# Designing a nanobody against a DHHA2 domain-containing protein

The target, a DHHA2 domain-containing protein from Tetrapoda: MEEFLQRAKSKLNRSKRLEKVHVVIGHKSCDLDSLISAFTYAYFLDKVSPPGVLCLPVLNIPRTEFNYFTETRFILEELNISESFHIFRDEINLHQLNNEGKLSLTLVGSNVLASEDKTLESAVVKVINPVEQGDAGFEFRESLSSLVVKEILQEAPELITEQLAHLLRGER

The starting nanobody, numbered sequentially along the chain: QVQLVESGGGLVQAGGSLRLSCAASGSSSKINVMGWYRQAPGKQRELVAAIISDVLIIYADSVKGRFTLSRDNAKNTVYLQMNSLKPEDTAVYYCNVKSNTSYWGQGTQVTVSS

The predicted pose of the binder on its target:
Amino acid sequence: MEEFLQRAKSKLNRSKRLEKVHVVIGHKSCDLDSLISAFTYAYFLDKVSPPGVLCLPVLNIPRTEFNYFTETRFILEELNISESFHIFRDEINLHQLNNEGKLSLTLVGSNVLASEDKTLESAVVKVINPVEQGDAGFEFRESLSSLVVKEILQEAPELITEQLAHLLRGER
Amino acid sequence: QVQLVESGGGLVQAGGSLRLSCAASGSSSKINVMGWYRQAPGKQRELVAAIISDVLIIYADSVKGRFTLSRDNAKNTVYLQMNSLKPEDTAVYYCNVKSNTSYWGQGTQVTVSS
């Protein structure tokens, strides 16, 4: 996971000519399940996408706002996911990528984009969100990580390594 | 190095129940994934259920609410309780265990008659 995130961020910062970028956007709440699901799905896409497609997760908040997510930050460091390799919403120009026809978006944990990003809806190719996420507010919905892992187990089960299994545990 | 012993398959009428078990044995690395896949004639093998790191249990949509996966960590054994069986559940069921590498059982036939 960490090596993937490091390579993805390095490619984003160094590339003069990105042909295709597939961004996985997490939920604005930055809860652990949403973030791990976004990181995991971007990792899966990196392994199954054609050559020349840059796959990366984006935390759907400005970097400075992540300072308020103390518990999530602590747990990610315990899981060896360094904050230095994270990409925040304010660190990537999604509108420019979309205007150039290079952007594909996957939404994790939300069916909608923020109002300032509404024009990016044309780039959305997938939404990963529990089907029963309605107005009811019940806790009986399938988790985001379960949806992501189910797709990996069906399409590329070899990707469930010891490290990935540990991340999906989401503990301490 | 890991050996898998599967049991519990057979014939059952629609609405009936079966329990599959798969015991993993051998000196090995930590087992991270244990689960079941199934393959019906002329179809691709599909996920049925898996448990990851003893915490995350995944079910295929077609079996949710009818099948229950459980694990005995002391015995490295996974159980699949199959209730309310339907003819479309007829397949060969394969145990899958993943540690440093992936191991597959020989398969057990489950046949559900109408």
């Amino acid at each position: 996971m960490e090596e993937f995130l490091q390579r993805a961020k390095s490619k984003l910062n160094r590339s003069k000519r990105l042909e295709k970028v597939h961004v996985v956007i997490g939920h604005k709440s930055c809860d652990l399940d949403s973030l791990i699901s976004a990181f995991t799905y971007a990792y899966f896409l990196d392994k199954v996408s054609p050559p020349g497609v840059l796959c990366l997760p984006v935390l759907n908040i400005p970097r400075t706002e992540f300072n308020y997510f103390t518990e999530t930050r602590f747990i990610l460091e315990e899981l060896n996911i360094s904050e230095s390799f994270h990409i925040f919403r304010d660190e990537i120009n999604l509108h420019q990528l979309n205007n150039e026809g290079k952007l594909s978006l996957t939404l994790v944990g939300s069916n909608v984009l923020a109002s300032e990003d509404k024009t990016l809806e044309s780039a959305v190719v997938k939404v990963i969100n529990p089907v029963e996420q309605g107005d009811a507010g019940f806790e009986f919905r399938e988790s985001l990580s379960s949806l992501v892992v189910k797709e990996i187990l069906q399409e590329a089960p070899e990707l469930i390594t010891e490290q990935l299994a540990h991340l999906l545990r989401g503990e301490r | 190095q890991v050996q898998l012993v599967e049991s519990g398959g057979g014939l059952v009428q629609a609405g009936g129940s079966l329990r599959l078990s798969c015991a993993a044995s051998g000196s090995s690395s930590k087992i991270n994934v244990m689960g079941w896949y199934r393959q019906a004639p002329g179809k691709q093998r599909e996920l049925v259920a898996a448990i990851i790191s003893d915490v995350l249990i995944i079910y295929a949509d077609s079996v949710k609410g009818r099948f229950t996966l459980s694990r005995d960590n002391a015995k490295n054994t996974v159980y699949l309780q199959m209730n309310s069986l339907k003819p479309e559940d007829t397949a060969v069921y394969y145990c899958n265990v993943k540690s440093n590498t992936s191991y597959w059982g020989q398969g057990t036939q489950v046949t559900v008659s109408s």

Every structure and outcome here is computed, and none rests on a binding measurement.

1. The binder's I52, in CDR2, rests against V149 in a target helix. What does I52M do? Computed binding goes down relative to the parent, the best design so far, which stays unchanged. The variant cannot be placed reliably, but the site may prefer a branched side chain to flexible methionine.

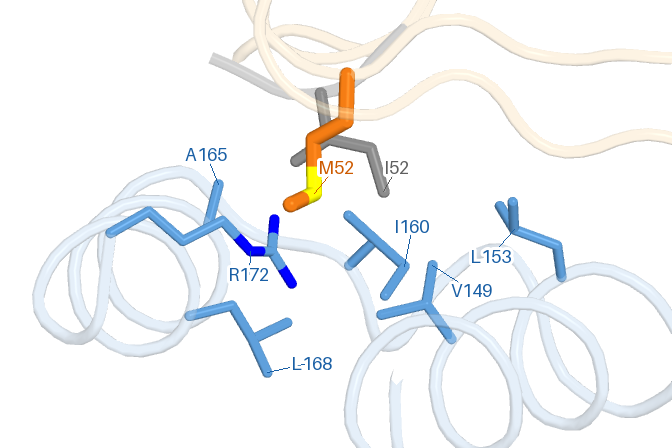
I52M near target V149, I160 and L168, with the old side chain gray, the new one orange and target residues blue. These views use one predicted model apiece and draw its polar contacts as dashes; the discussion ignores those that don't recur across predictions.

2. How does A50T fare, at a CDR2 position that just grazes the target's L153? It is predicted to destabilize the complex greatly and is dropped. Its binding geometry is uncertain, though threonine may be too bulky or too polar beside that leucine.

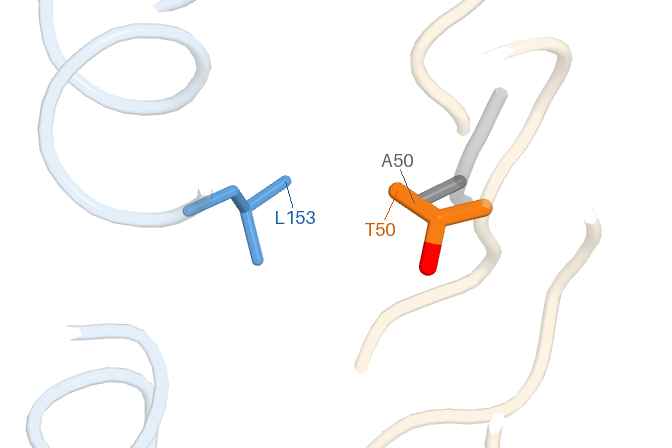
A50T beside target L153.

3. S53 in CDR2 lightly brushes the target's A165 and R169. What follows from S53R? Computed binding goes down sharply, so serine stays. No dependable arrangement emerges, but repulsion between the new arginine and R169 is a plausible cause.

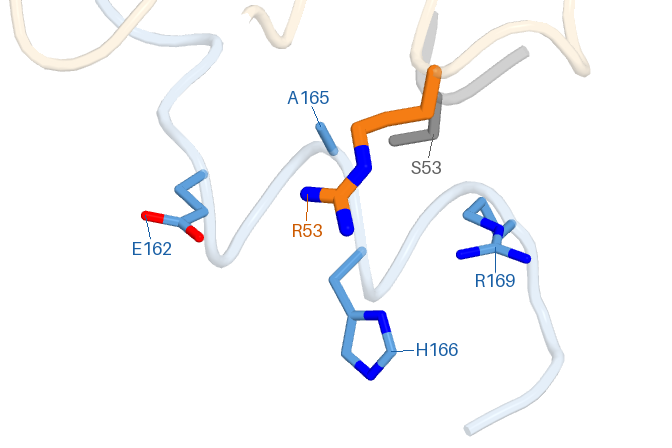
S53R near target E162, A165 and R169.

4. What about L56E, where the CDR2 leucine makes slight contact with the target's S146, V149 and L168? The mutation is predicted to destabilize the complex severely and is set aside. The structure is in doubt, though a charge would probably be costly to bury against valine and leucine.

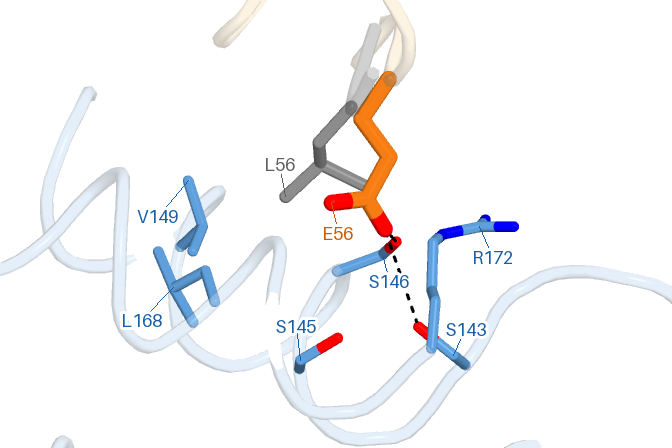
L56E near target S146, V149 and L168.

5. V33 in CDR1 leans on the target's I160, as I52 does on V149. What happens with V33F/I52S? Computed binding goes down steeply, and neither mutation is kept. The variant's placement is unreliable. Phenylalanine could crowd I160, or serine could leave V149 uncovered, and this trial cannot separate the two.

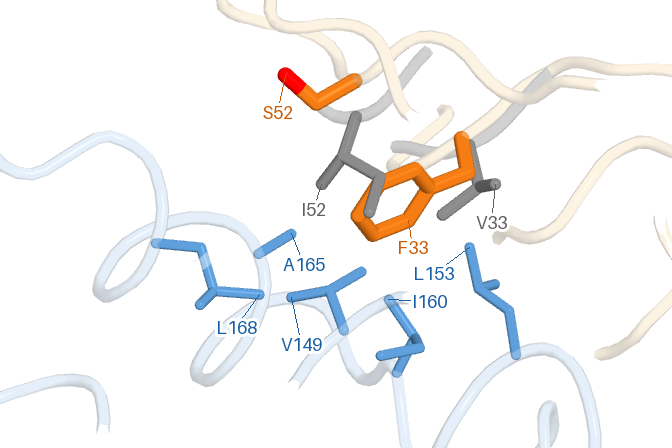
V33F/I52S laid onto the parent's pose, near target V149 and I160.

6. Does Y59I matter, given that this CDR2 tyrosine only skims the target's K150? Computed binding is essentially unchanged, and the parent stands. Isoleucine keeps the same faint contact, suggesting that the ring contributes little.

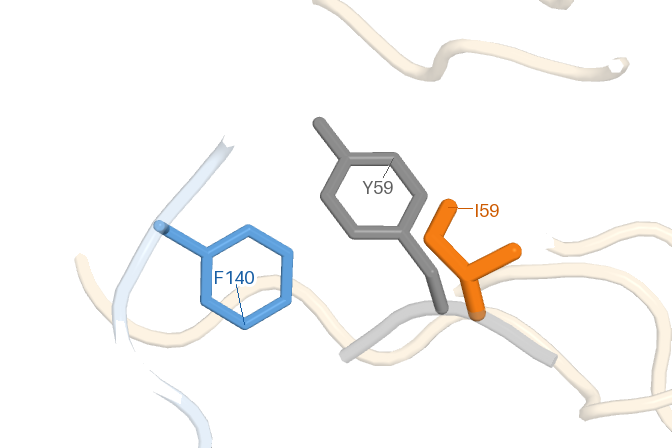
Y59I with target F140.

7. The binder's L56 still sits loosely by the target's S146, V149 and L168. How does L56M compare? Computed binding goes up substantially, and this variant becomes the parent. Methionine settles against the target's S145, S146 and V149. Nearby, the binder's D54 gains a salt bridge to target R169, and its V55 closes onto target L168. Unlike glutamate, methionine is nonpolar, and its longer reach than leucine's probably helps the whole loop seat.

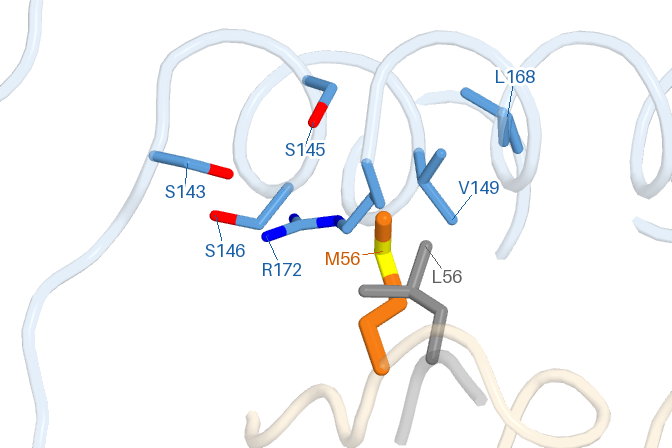
L56M near target S145, S146, V149 and L168.

8. S53 now lightly touches the target's R169, while S102 in CDR3 has no consistent partner. What is the effect of S53D/S102P? The pair is predicted to stabilize the complex, and both mutations carry forward. D53 forms a salt bridge with R169, P102 still makes no lasting contact, and the binder's N32 stops resting on target E162. Charge pairing is the likelier explanation, although the mutations are not tested separately.

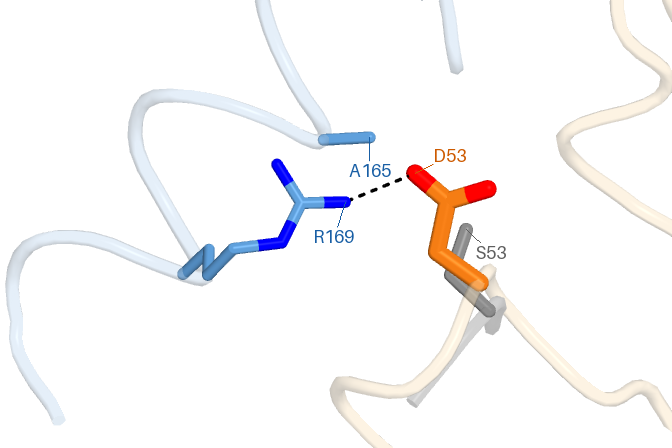
S53D beside target A165 and R169.

9. With the binder's D53 paired to the target's R169, what does D53A bring? Computed binding goes down markedly, so aspartate remains. Alanine lies against the target's A165 and R169 but cannot form a salt bridge. Other contacts shift: the binder's N32 meets A165 and its I52 trades I160 for L153, while its A50 and V55 ease off L153 and L168. Since only position 53 changes, this supports a real role for its negative charge.

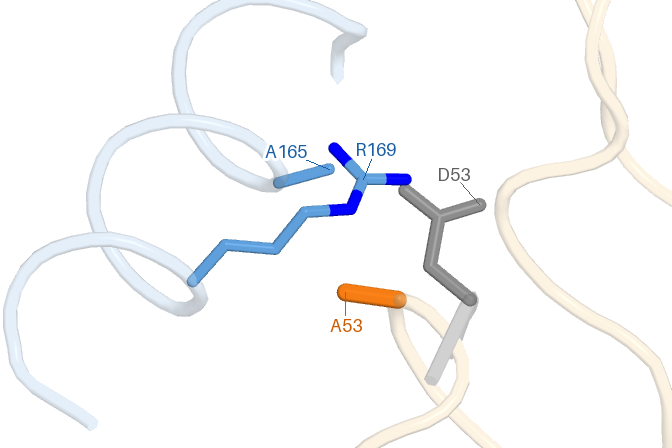
D53A beside target A165 and R169.

10. I58 in CDR2 lies along a target helix, against S146, V149, K150 and L153. Where does I58G lead? It is predicted to destabilize the complex heavily and is discarded. No trustworthy structure results, but removing the side chain presumably uncovers this surface and loosens the binder's backbone.

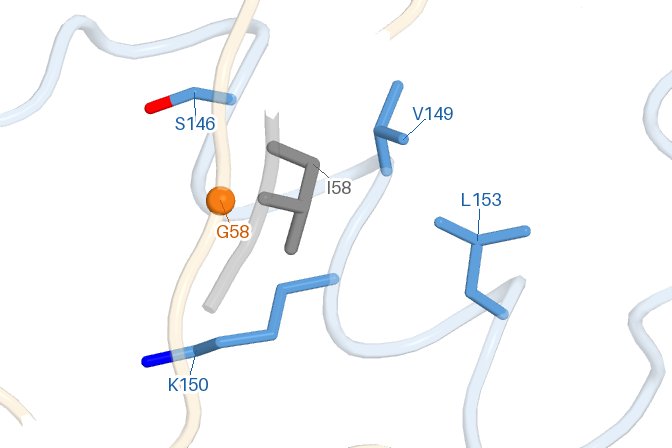
I58G facing target S146, V149, K150 and L153.

11. And I58N, at the same isoleucine spanning the target's S146, V149, K150 and L153? Computed binding again goes down a long way, leaving the parent as it is. The geometry is uncertain here too. Asparagine is near isoleucine in size but polar, so the two trials together suggest a need for hydrophobic bulk.

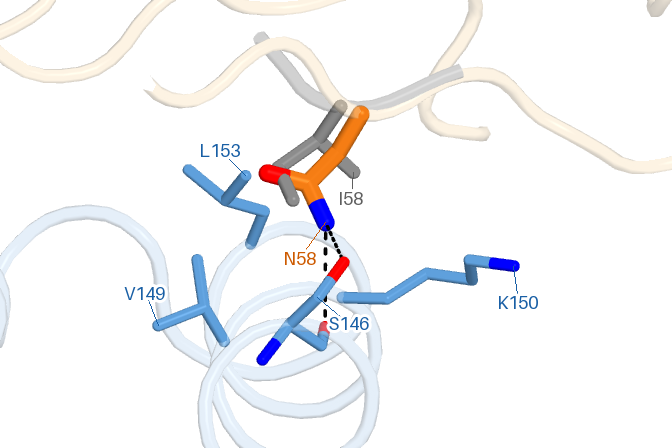
I58N facing target S146, V149, K150 and L153.

12. D54 in CDR2 also holds a salt bridge to the target's R169. How does the complex respond to D54W? Computed binding goes down drastically, and aspartate is retained. Tryptophan finds no stable contact, and the binder's A50 and V55 lose their snug fit against target L153 and L168. The charge pair probably helps position the loop, though the bulky ring may also disturb it.

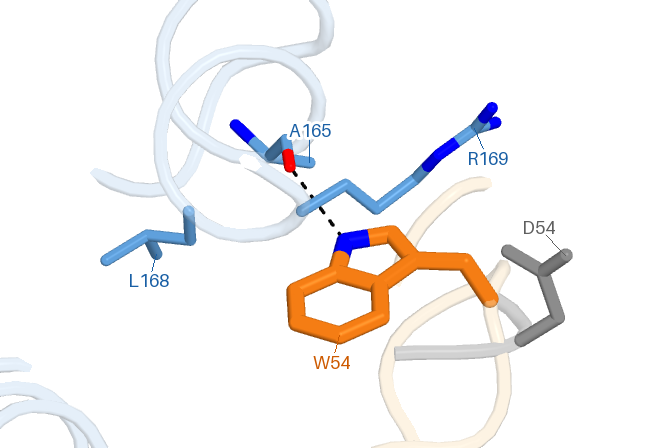
D54W near target A165, L168 and R169.

13. N32 in CDR1 hydrogen-bonds to the backbone of the target's T161, and D53 pairs with its R169. What comes of N32H/D53E? Computed binding stays about level, and neither mutation is adopted. Histidine gives up the hydrogen bond and rests on target E162, while glutamate keeps the salt bridge and adds contact with target A165. Either acid seems to serve at 53, although opposing effects of the two mutations could cancel.

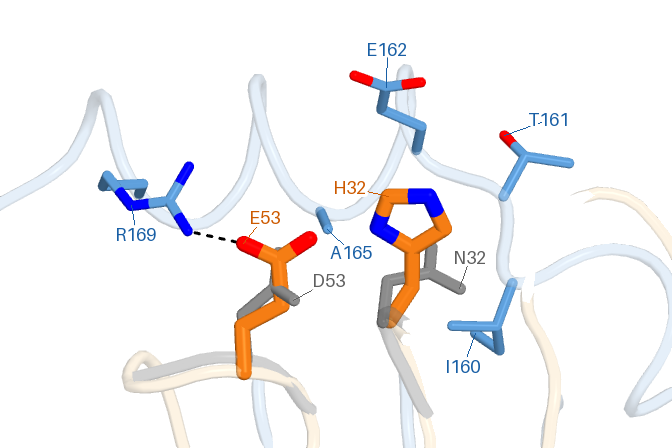
N32H/D53E near target T161, E162, A165 and R169.

14. What does N32L do alone, replacing the asparagine bonded to the target's T161 backbone? It is predicted to stabilize the complex and joins the parent. Leucine nestles against the target's I160, T161 and E162, and K98 in the binder's CDR3 gains a hydrogen bond to the I160 backbone. Broader nonpolar contact, together with that new bond, apparently outweighs the bond given up.

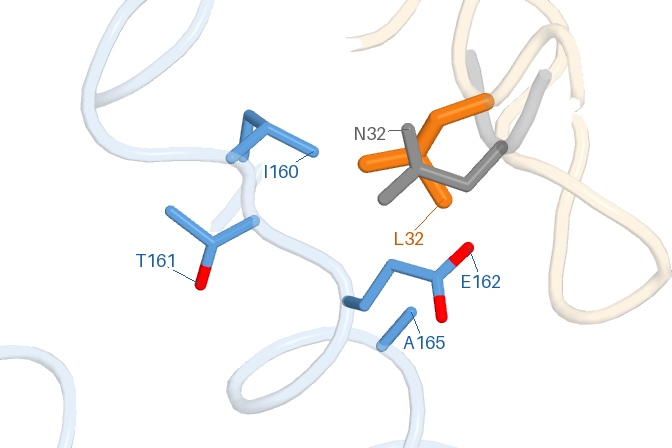
N32L beside target I160, T161 and E162.

15. The binder's I52 now presses on the target's V149 and I160. Does I52L make a difference? Computed binding hardly moves, so isoleucine stays. Leucine makes only light contact with the target's V149, I160, A165 and L168, while the binder's A50 and M56 loosen from L153 and L168. The contacts do not clearly explain the tie, but a branched hydrophobic side chain may be enough.

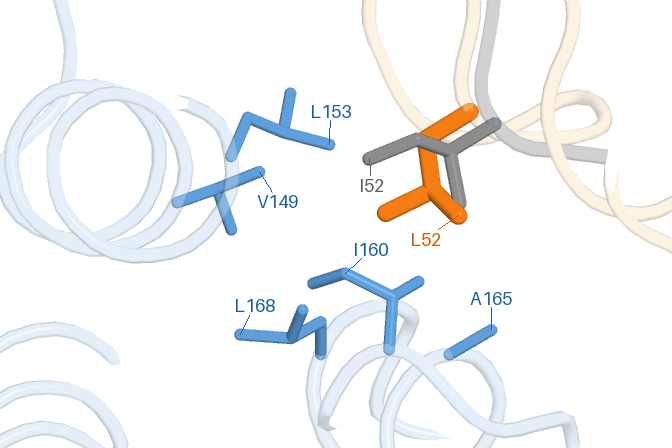
I52L near target V149, I160, A165 and L168.

The best design overall comes from trial 14 and carries N32L/S53D/L56M/S102P. Its predicted binding is far stronger than the starting nanobody's, and its interface is modelled with confidence.

Final sequence: QVQLVESGGGLVQAGGSLRLSCAASGSSSKILVMGWYRQAPGKQRELVAAIIDDVMIIYADSVKGRFTLSRDNAKNTVYLQMNSLKPEDTAVYYCNVKSNTPYWGQGTQVTVSS

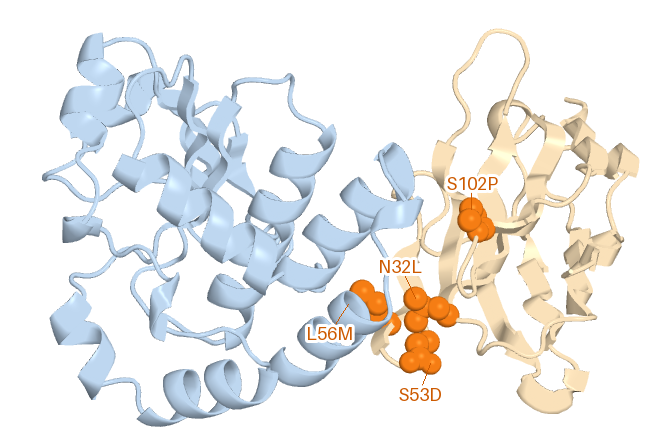
The final complex, with the target pale blue, the binder pale orange and side chains that differ from the start as orange spheres.

The predictions favor a binder that covers the target's V149, L153, I160 and L168 with well-fitted nonpolar side chains, mostly from CDR2. On the binder, that means isoleucine at 58, methionine at 56, isoleucine or leucine at 52 and a small alanine at 50, with leucine at 32 against the target's I160 to E162. They also favor acids facing the target's R169: aspartate at 54, and aspartate or perhaps glutamate at 53.

Binder position 59 appears tolerant, and P102 has no demonstrated role. Other modelled contacts go untested, including the framework salt bridges from D61 to target K150 and from K64 to target E142, and the framework contacts of Y37, R45 and L47 with target L153 and Q154.

The predictions argue against arginine or alanine at 53, tryptophan at 54, glutamate at 56, glycine or asparagine at 58, threonine at 50, methionine at 52 and the V33F/I52S pair.